# Shaping a minibinder against an archaeal DUF424 protein

The starting design is a 76-residue minibinder laid against a DUF424 family protein from Archaea.

Target: MSKQKEMYIKEHNLDSGLMVAVCDTELVGKCFVDGELKLEITEGFYKGEEVTEREVIASLKLATIANLVGKRAIKCAVDNNFIADANVIFVDGVPHAQMVKF

Starting design: MEELVERIVKDMKYLLEEGALKIKNPEEAIKRLEKNLRKALKDYFKGKKDVKIEFKLSDKTERVIVNGKVELKEVN

The two are predicted to dock like this:
């Protein structure tokens, strides 16, 4: 099976805690525009370790902040109750959501 | 409460600067976020439950949904 690592995860250690950026691998380096909204998916923020869905879930459990872009990243987060589906935005058909927990 | 608000605002400012979502007036969005966050957390610190805050940010609308029954519905 060849589909294990379909997302990047990059951990950012902020003064406030662990922030996790999750992005579908094919989106890195792309830019999407939809009216006044824009998604710029930079390598510096999103290109980290290639991971499986299980690894994403584990990291999201530890994070105090999450930033997620892409259909697979968002589905993973919604299916596991990190993000409510109603809070996902779409820019040119690309889903994005963010959360903070305490 | 002040420490938590300051932490979240700092983190959201970082996300607007470095994250994928680019909006027209990030400074105004952060001010609205802080105001709405303070409002939501007042109920939390009065004995409400755990809070998970989810963000739906744009120049037109900011919505913070709190997992644990406190919800920001509007940006104002």
């Amino acid at each position: 099976m060849s589909k294990q690592k379909e997302m990047y995860i990059k951990e950012h250690n902020l003064d406030s805690g662990l922030m996790v950026a999750v992005c579908d691998t094919e989106l890195v380096g792309k830019c999407f525009v939809d009216g006044e909204l824009k998604l710029e998916i930079t390598e510096g923020f999103y290109k980290g370790e290639e991971v499986t869905e299980r690894e994403v879930i584990a990291s999201l459990k530890l994070a105090t902040i999450a930033n997620l872009v892409g259909k697979r990243a968002i589905k993973c987060a919604v299916d596991n109750n990190f993000i409510a589906d109603a809070n996902v935005i779409f820019v040119d058909g690309v889903p994005h959501a963010q959360m903070v927990k305490f | 409460m002040e420490e938590l608000v300051e932490r979240i605002v700092k983190d959201m400012k970082y996300l607007l600067e470095e994250g994928a979502l680019k909006i027209k007036n990030p400074e105004e969005a952060i001010k609205r976020l802080e105001k709405n966050l303070r409002k939501a957390l007042k109920d939390y610190f009065k004995g409400k439950k755990d809070v998970k805050i989810e963000f739906k940010l744009s120049d037109k609308t900011e919505r913070v949904i709190v997992n644990g029954k406190v919800e920001l519905k509007e940006v104002n």

The binder's first helix lies along target L14, M19, F45 and F102. The following loop, A20 to K22, makes backbone hydrogen bonds with target K38 and E40, while binder I53 and F55 pair with target V100 and Q98.

Every structure and binding effect here is computed by a prediction model, not measured. Each trial is compared with the template, the best design so far.

## Trial 1: A20P+K22R

A20P+K22R is evaluated for its effect on binding, and the predicted call is neutral. In the binder's loop, proline loses alanine's backbone hydrogen bond to target Y46 but adds packing on F45 and N67. Arginine forms a salt bridge with target E40. The pose shifts, and gains and losses may cancel.

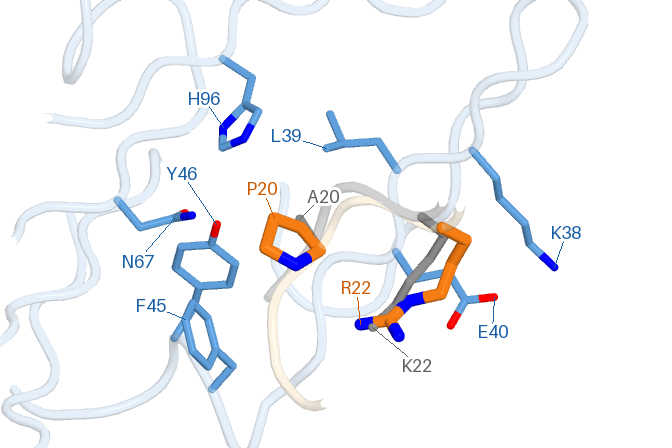
A20P+K22R near target L39, E40, F45 and Y46, with old side chains gray, new ones orange and target residues blue. These views use one predicted model apiece and draw its polar contacts as dashes; the discussion ignores those that don't recur across predictions.

## Trial 2: D11Q+L15Q

For the D11Q+L15Q variant, the predicted verdict is an impaired binder. Both helix glutamines find hydrogen bonds, Q11 to the backbone of target S16 and G17, and Q15 to target N67. However, they give up packing on target L14 and F45, and the shifted pose breaks binder K10's salt bridge to target D15. The new polar contacts apparently fail to compensate.

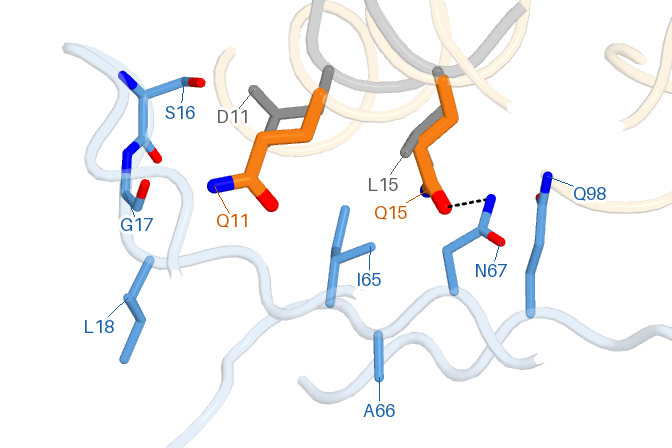
D11Q+L15Q beside target S16, G17, I65, N67 and Q98.

## Trial 3: I23Y

The binder is altered by I23Y, and its predicted grip is greatly loosened. The loop isoleucine only grazes target L37, yet with tyrosine the model cannot place the binder reliably. So slight a contact does not explain the drop; the ring may disturb the loop itself.

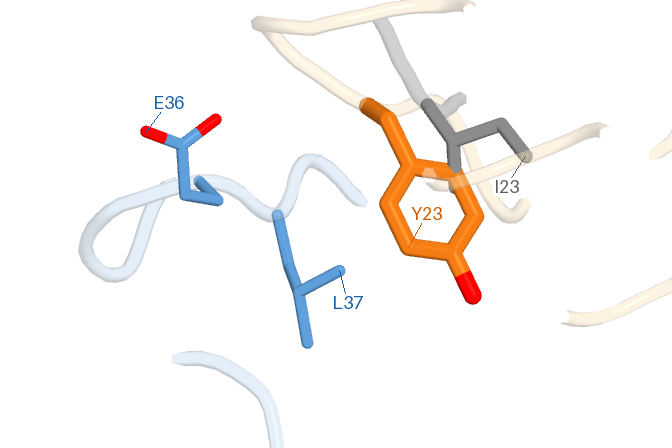
I23Y near target E36 and L37.

## Trial 4: M12Q+K24P

Given M12Q+K24P, the model expects improved binding. In the helix, M12 merely brushes target V100, whereas glutamine hydrogen-bonds to target Q98. In the loop, K24 has no steady partner, whereas proline rests on target E36 and may stiffen the backbone. The pose shifts, bringing binder I23 and T61 onto target L37 and unpairing binder I53 from target V100. Neither swap can be credited alone, and both enter the template.

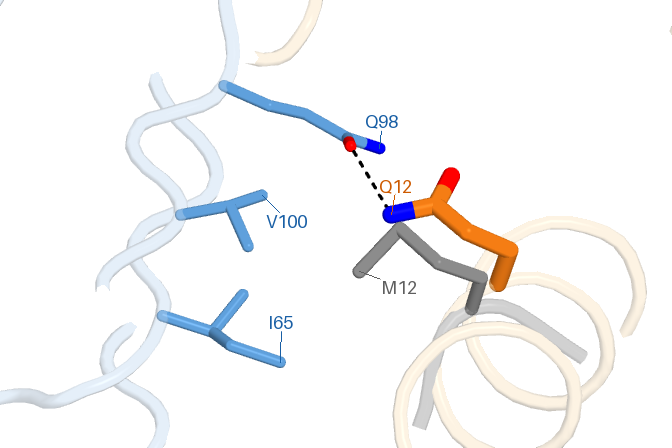
M12Q beside target I65, Q98 and V100.

## Trial 5: E18Y+N67F

When E18Y+N67F is evaluated, the predicted call is strongly unfavorable. Binder E18, in the first helix, lies against target F45, while the binder's loop residue N67 has no lasting target contact. With both made aromatic, no dependable pose emerges, and either ring could be responsible.

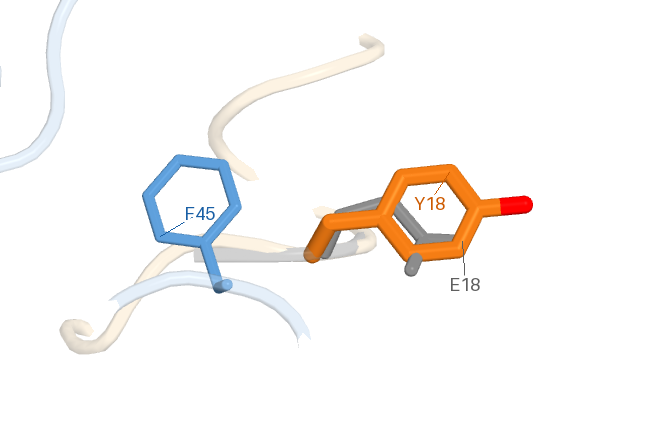
E18Y beside target F45.

## Trial 6: L21S

The predicted verdict on L21S is a severely impaired binder. The loop leucine nestles among target L39, I89 and H96; with serine, the model finds no convincing arrangement. A small polar side chain would leave this largely hydrophobic site unfilled, suggesting that leucine serves as an anchor.

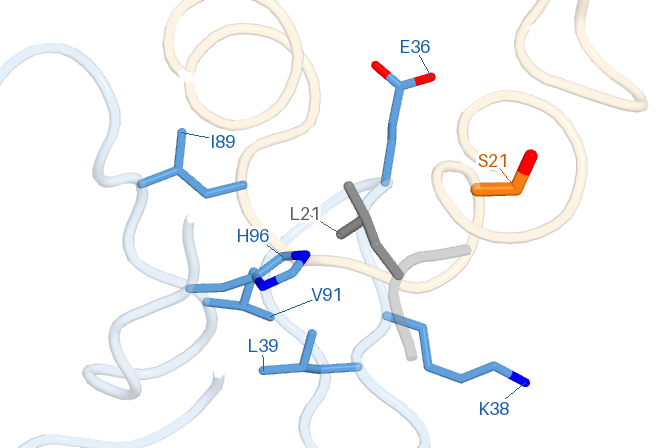
L21S laid onto the earlier design's pose, near target L39, I89, V91 and H96.

## Trial 7: E18N+R63L

Altering the binder by E18N+R63L tightens its predicted grip. Asparagine keeps the contact with target F45 while removing a charge beside that ring. On the binder's first strand, R63 packs on target I89, H96 and Q98 and hydrogen-bonds to H96, whereas leucine scarcely reaches Q98. Elsewhere, binder I65 gains target F102. Shedding charges at the interface may help, though the contacts offer no clear explanation. Both swaps join the template.

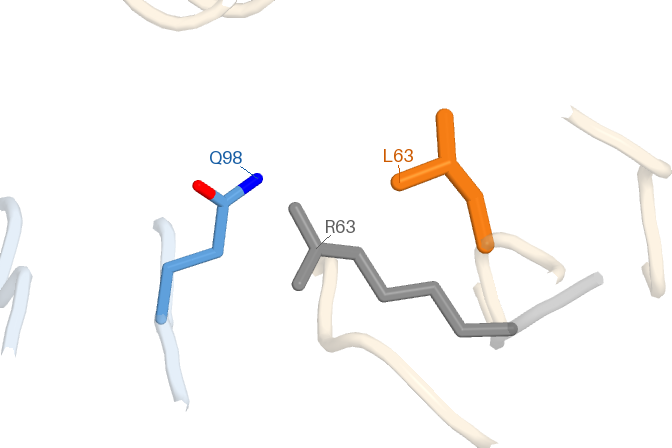
R63L near target Q98, with the old binder laid onto the new pose.

## Trial 8: A20M+V70I

With A20M+V70I, the model expects essentially unaltered binding. Methionine preserves alanine's backbone bonds and reaches further, to target I41, V69 and H96, among others. On the binder's second strand, isoleucine retains valine's backbone pairing with target V100 and packing on F102, and adds packing on V100. More contact does not necessarily improve a prediction.

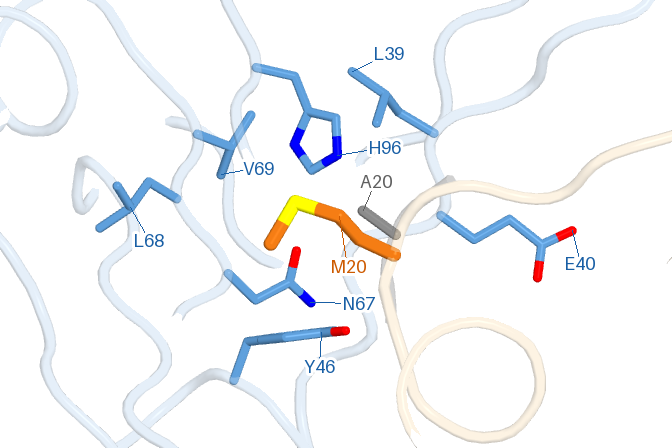
A20M among target L39, Y46, N67, V69 and H96.

## Trial 9: R7F+I65N

R7F+I65N draws a strongly unfavorable predicted call. Binder R7, in the helix, and I65, in the first strand, both lie against target F102, and neither replacement does. The pose shifts, and binder G68 loses its backbone pairing with F102. Stripping partners from this aromatic residue is a plausible cause, though the swaps cannot be separated.

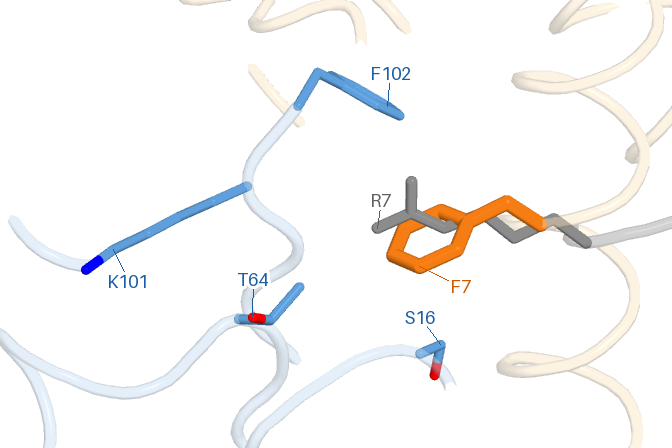
R7F near target S16, K101 and F102.

## Trial 10: Q12L+A20L

For Q12L+A20L, the predicted verdict is a much poorer binder, with no trustworthy pose. Leucine at 12 cannot make glutamine's hydrogen bond to target Q98. Leucine at 20 puts a branched side chain where alanine meets target L39 and Y46. Methionine is tolerated there, so size alone seems an unlikely cause; branching or the missing bond could be.

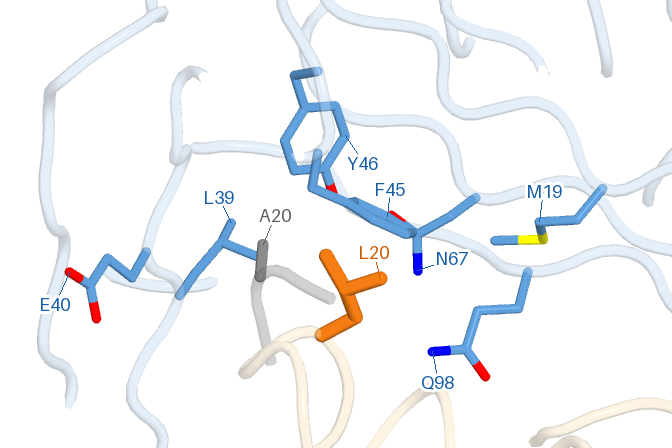
A20L near target L39, F45, Y46 and N67.

## Trial 11: E71L

The binder is altered by E71L, and its predicted grip is tightened. This second-strand position touches target N87 and M99 both before and after. The gain probably comes from chemistry: leucine suits a methionine neighbor and avoids the cost of partly burying a carboxylate. The template takes on E71L.

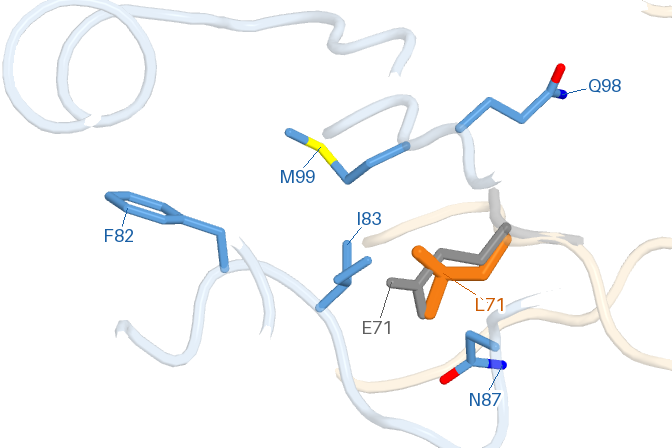
E71L beside target F82, N87 and M99.

## Trial 12: N67D+E74Q

Given N67D+E74Q, the model expects about the same binding. Binder position 67 still has no steady target partner. On the second strand, Q74 reproduces glutamate's packing on target I89 and hydrogen bond to the F90 backbone.

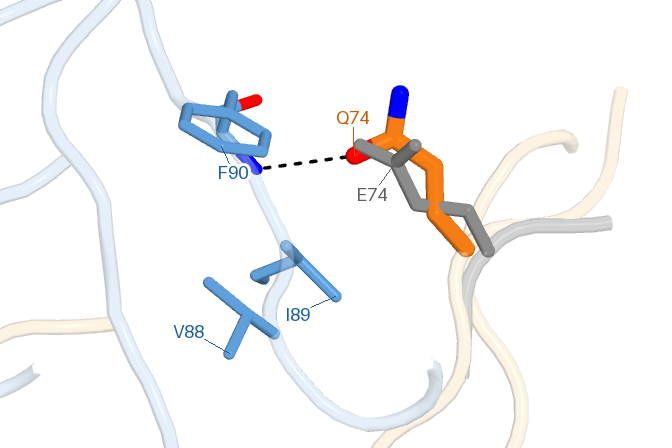
E74Q beside target V88, I89 and F90.

## Trial 13: K10L+I65V

The predicted call on K10L+I65V is neutral. Leucine forfeits the helix's salt bridge to target D15, while valine keeps isoleucine's contact with target F102. The bridge appears dispensable here, and a smaller branched hydrophobe seems sufficient at binder position 65.

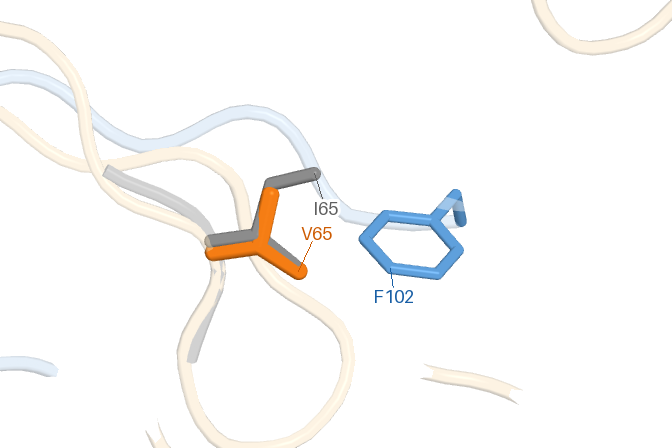
I65V beside target F102.

## Trial 14: L21A+I65M

The L21A+I65M variant is predicted to be a greatly impaired binder. Alanine only skims the site that leucine fills, and methionine leaves target F102. Binder G68 and V70 also lose their backbone pairing with target F102 and V100. The result agrees with L21S, although I65M may contribute.

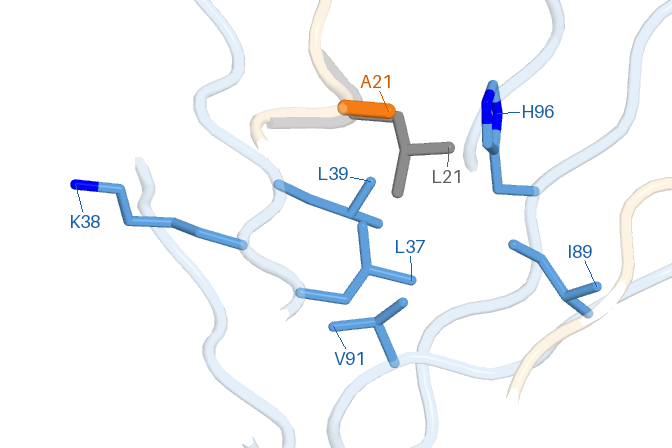
L21A near target L39, I89 and H96.

## Trial 15: G19L

G19L sharply loosens the binder's predicted grip. The loop glycine sits lightly against target E40, F45, Y46 and N67. Leucine instead grazes target H96 and Q98, and binder L21 comes off target L39. Glycine's small size or backbone freedom probably lets the loop seat its anchor.

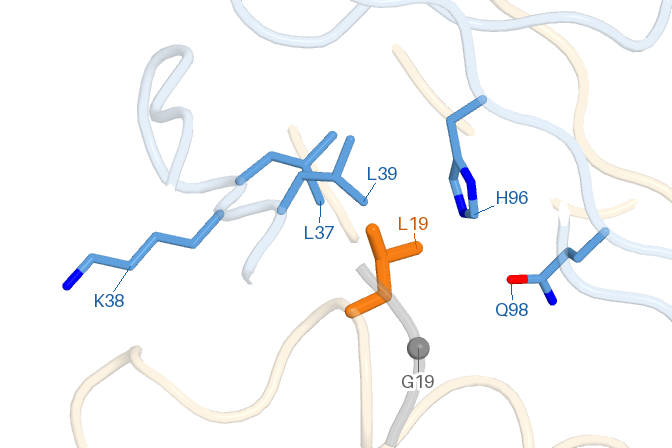
G19L near target L39, H96 and Q98, with the old binder laid onto the new pose.

## Trial 16: A20Y+L71N

Given A20Y+L71N, the model expects diminished binding. Tyrosine reaches target F45, N67 and H96 but gives up alanine's backbone bonds to E40 and Y46, and the pose shifts. Asparagine loses leucine's packing on target N87 and M99, consistent with a hydrophobic preference at 71. Either loss could account for the decline.

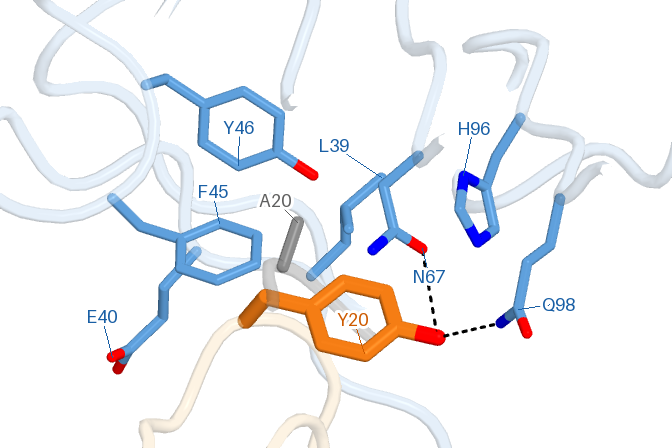
A20Y near target E40, F45, Y46, N67 and H96.

## Trial 17: L41I+V70M

L41I+V70M is evaluated, and the predicted call is unfavorable. Binder L41, in the second helix, and V70 both press on target F102. Isoleucine hardly reaches it, and methionine loses that contact while keeping the backbone pairing with target V100. Poorer packing around F102 is again the likely reason.

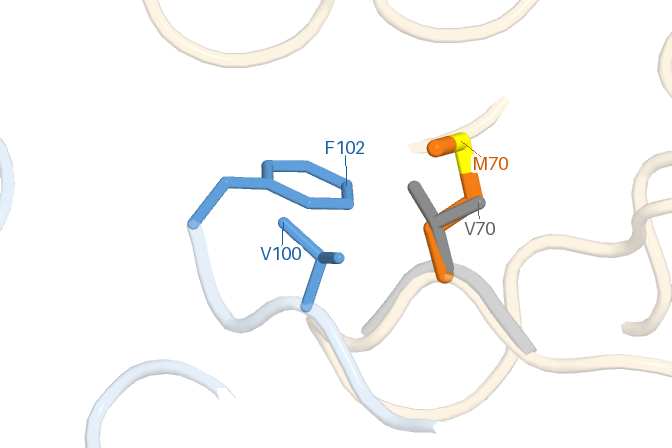
V70M beside target V100 and F102.

## Trial 18: E74Q

For E74Q alone, the predicted verdict is an equivalent binder. Glutamine again keeps the contacts with target I89 and the F90 backbone, so the negative charge seems unnecessary. The template is unchanged.

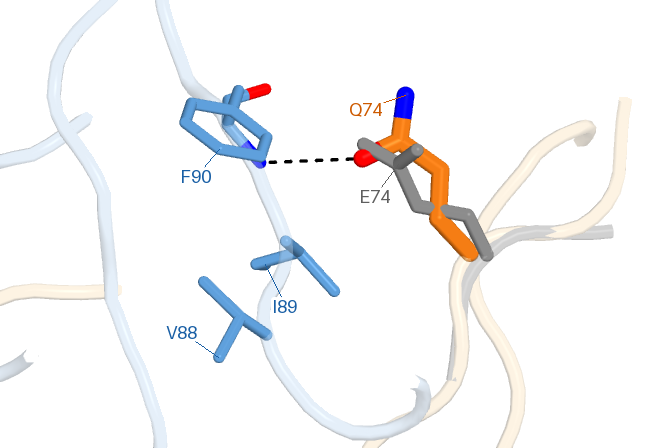
E74Q next to target V88, I89 and F90.

## The best design

The best design carries M12Q+E18N+K24P+R63L+E71L. It is predicted to bind far better than the start, with a confidently modelled interface.

Final design: MEELVERIVKDQKYLLENGALKIPNPEEAIKRLEKNLRKALKDYFKGKKDVKIEFKLSDKTELVIVNGKVLLKEVN

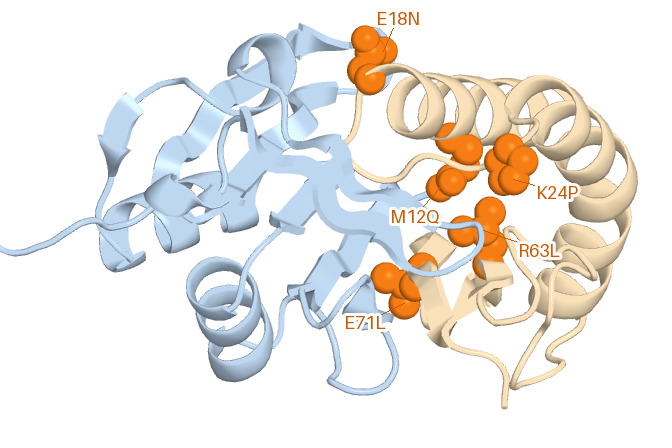
The whole final complex, with the target pale blue, the binder pale orange and side chains that differ from the start as orange spheres.

## What this target wants

The predictions favor a loop that pairs its backbone with target K38 and E40 and sets binder L21 among target L39, I89 and H96. Glycine at binder position 19 and isoleucine at 23 are worth keeping. Alanine suffices at 20, where proline and methionine also appear tolerated.

They also favor hydrophobic packing around target F102, with leucine at binder position 41 and isoleucine or valine at 65 and 70. Alongside, binder G68 and V70 pair with the target backbone, and leucine at 71 suits target M99. Binder Q12, hydrogen-bonded to target Q98, is favored together with P24, as is N18 together with L63. The charges at binder positions 10 and 74 appear optional.

The predictions argue against shrinking binder L21, enlarging G19 or I23, and combinations that break the loop's backbone pairing or pull side chains away from target F102.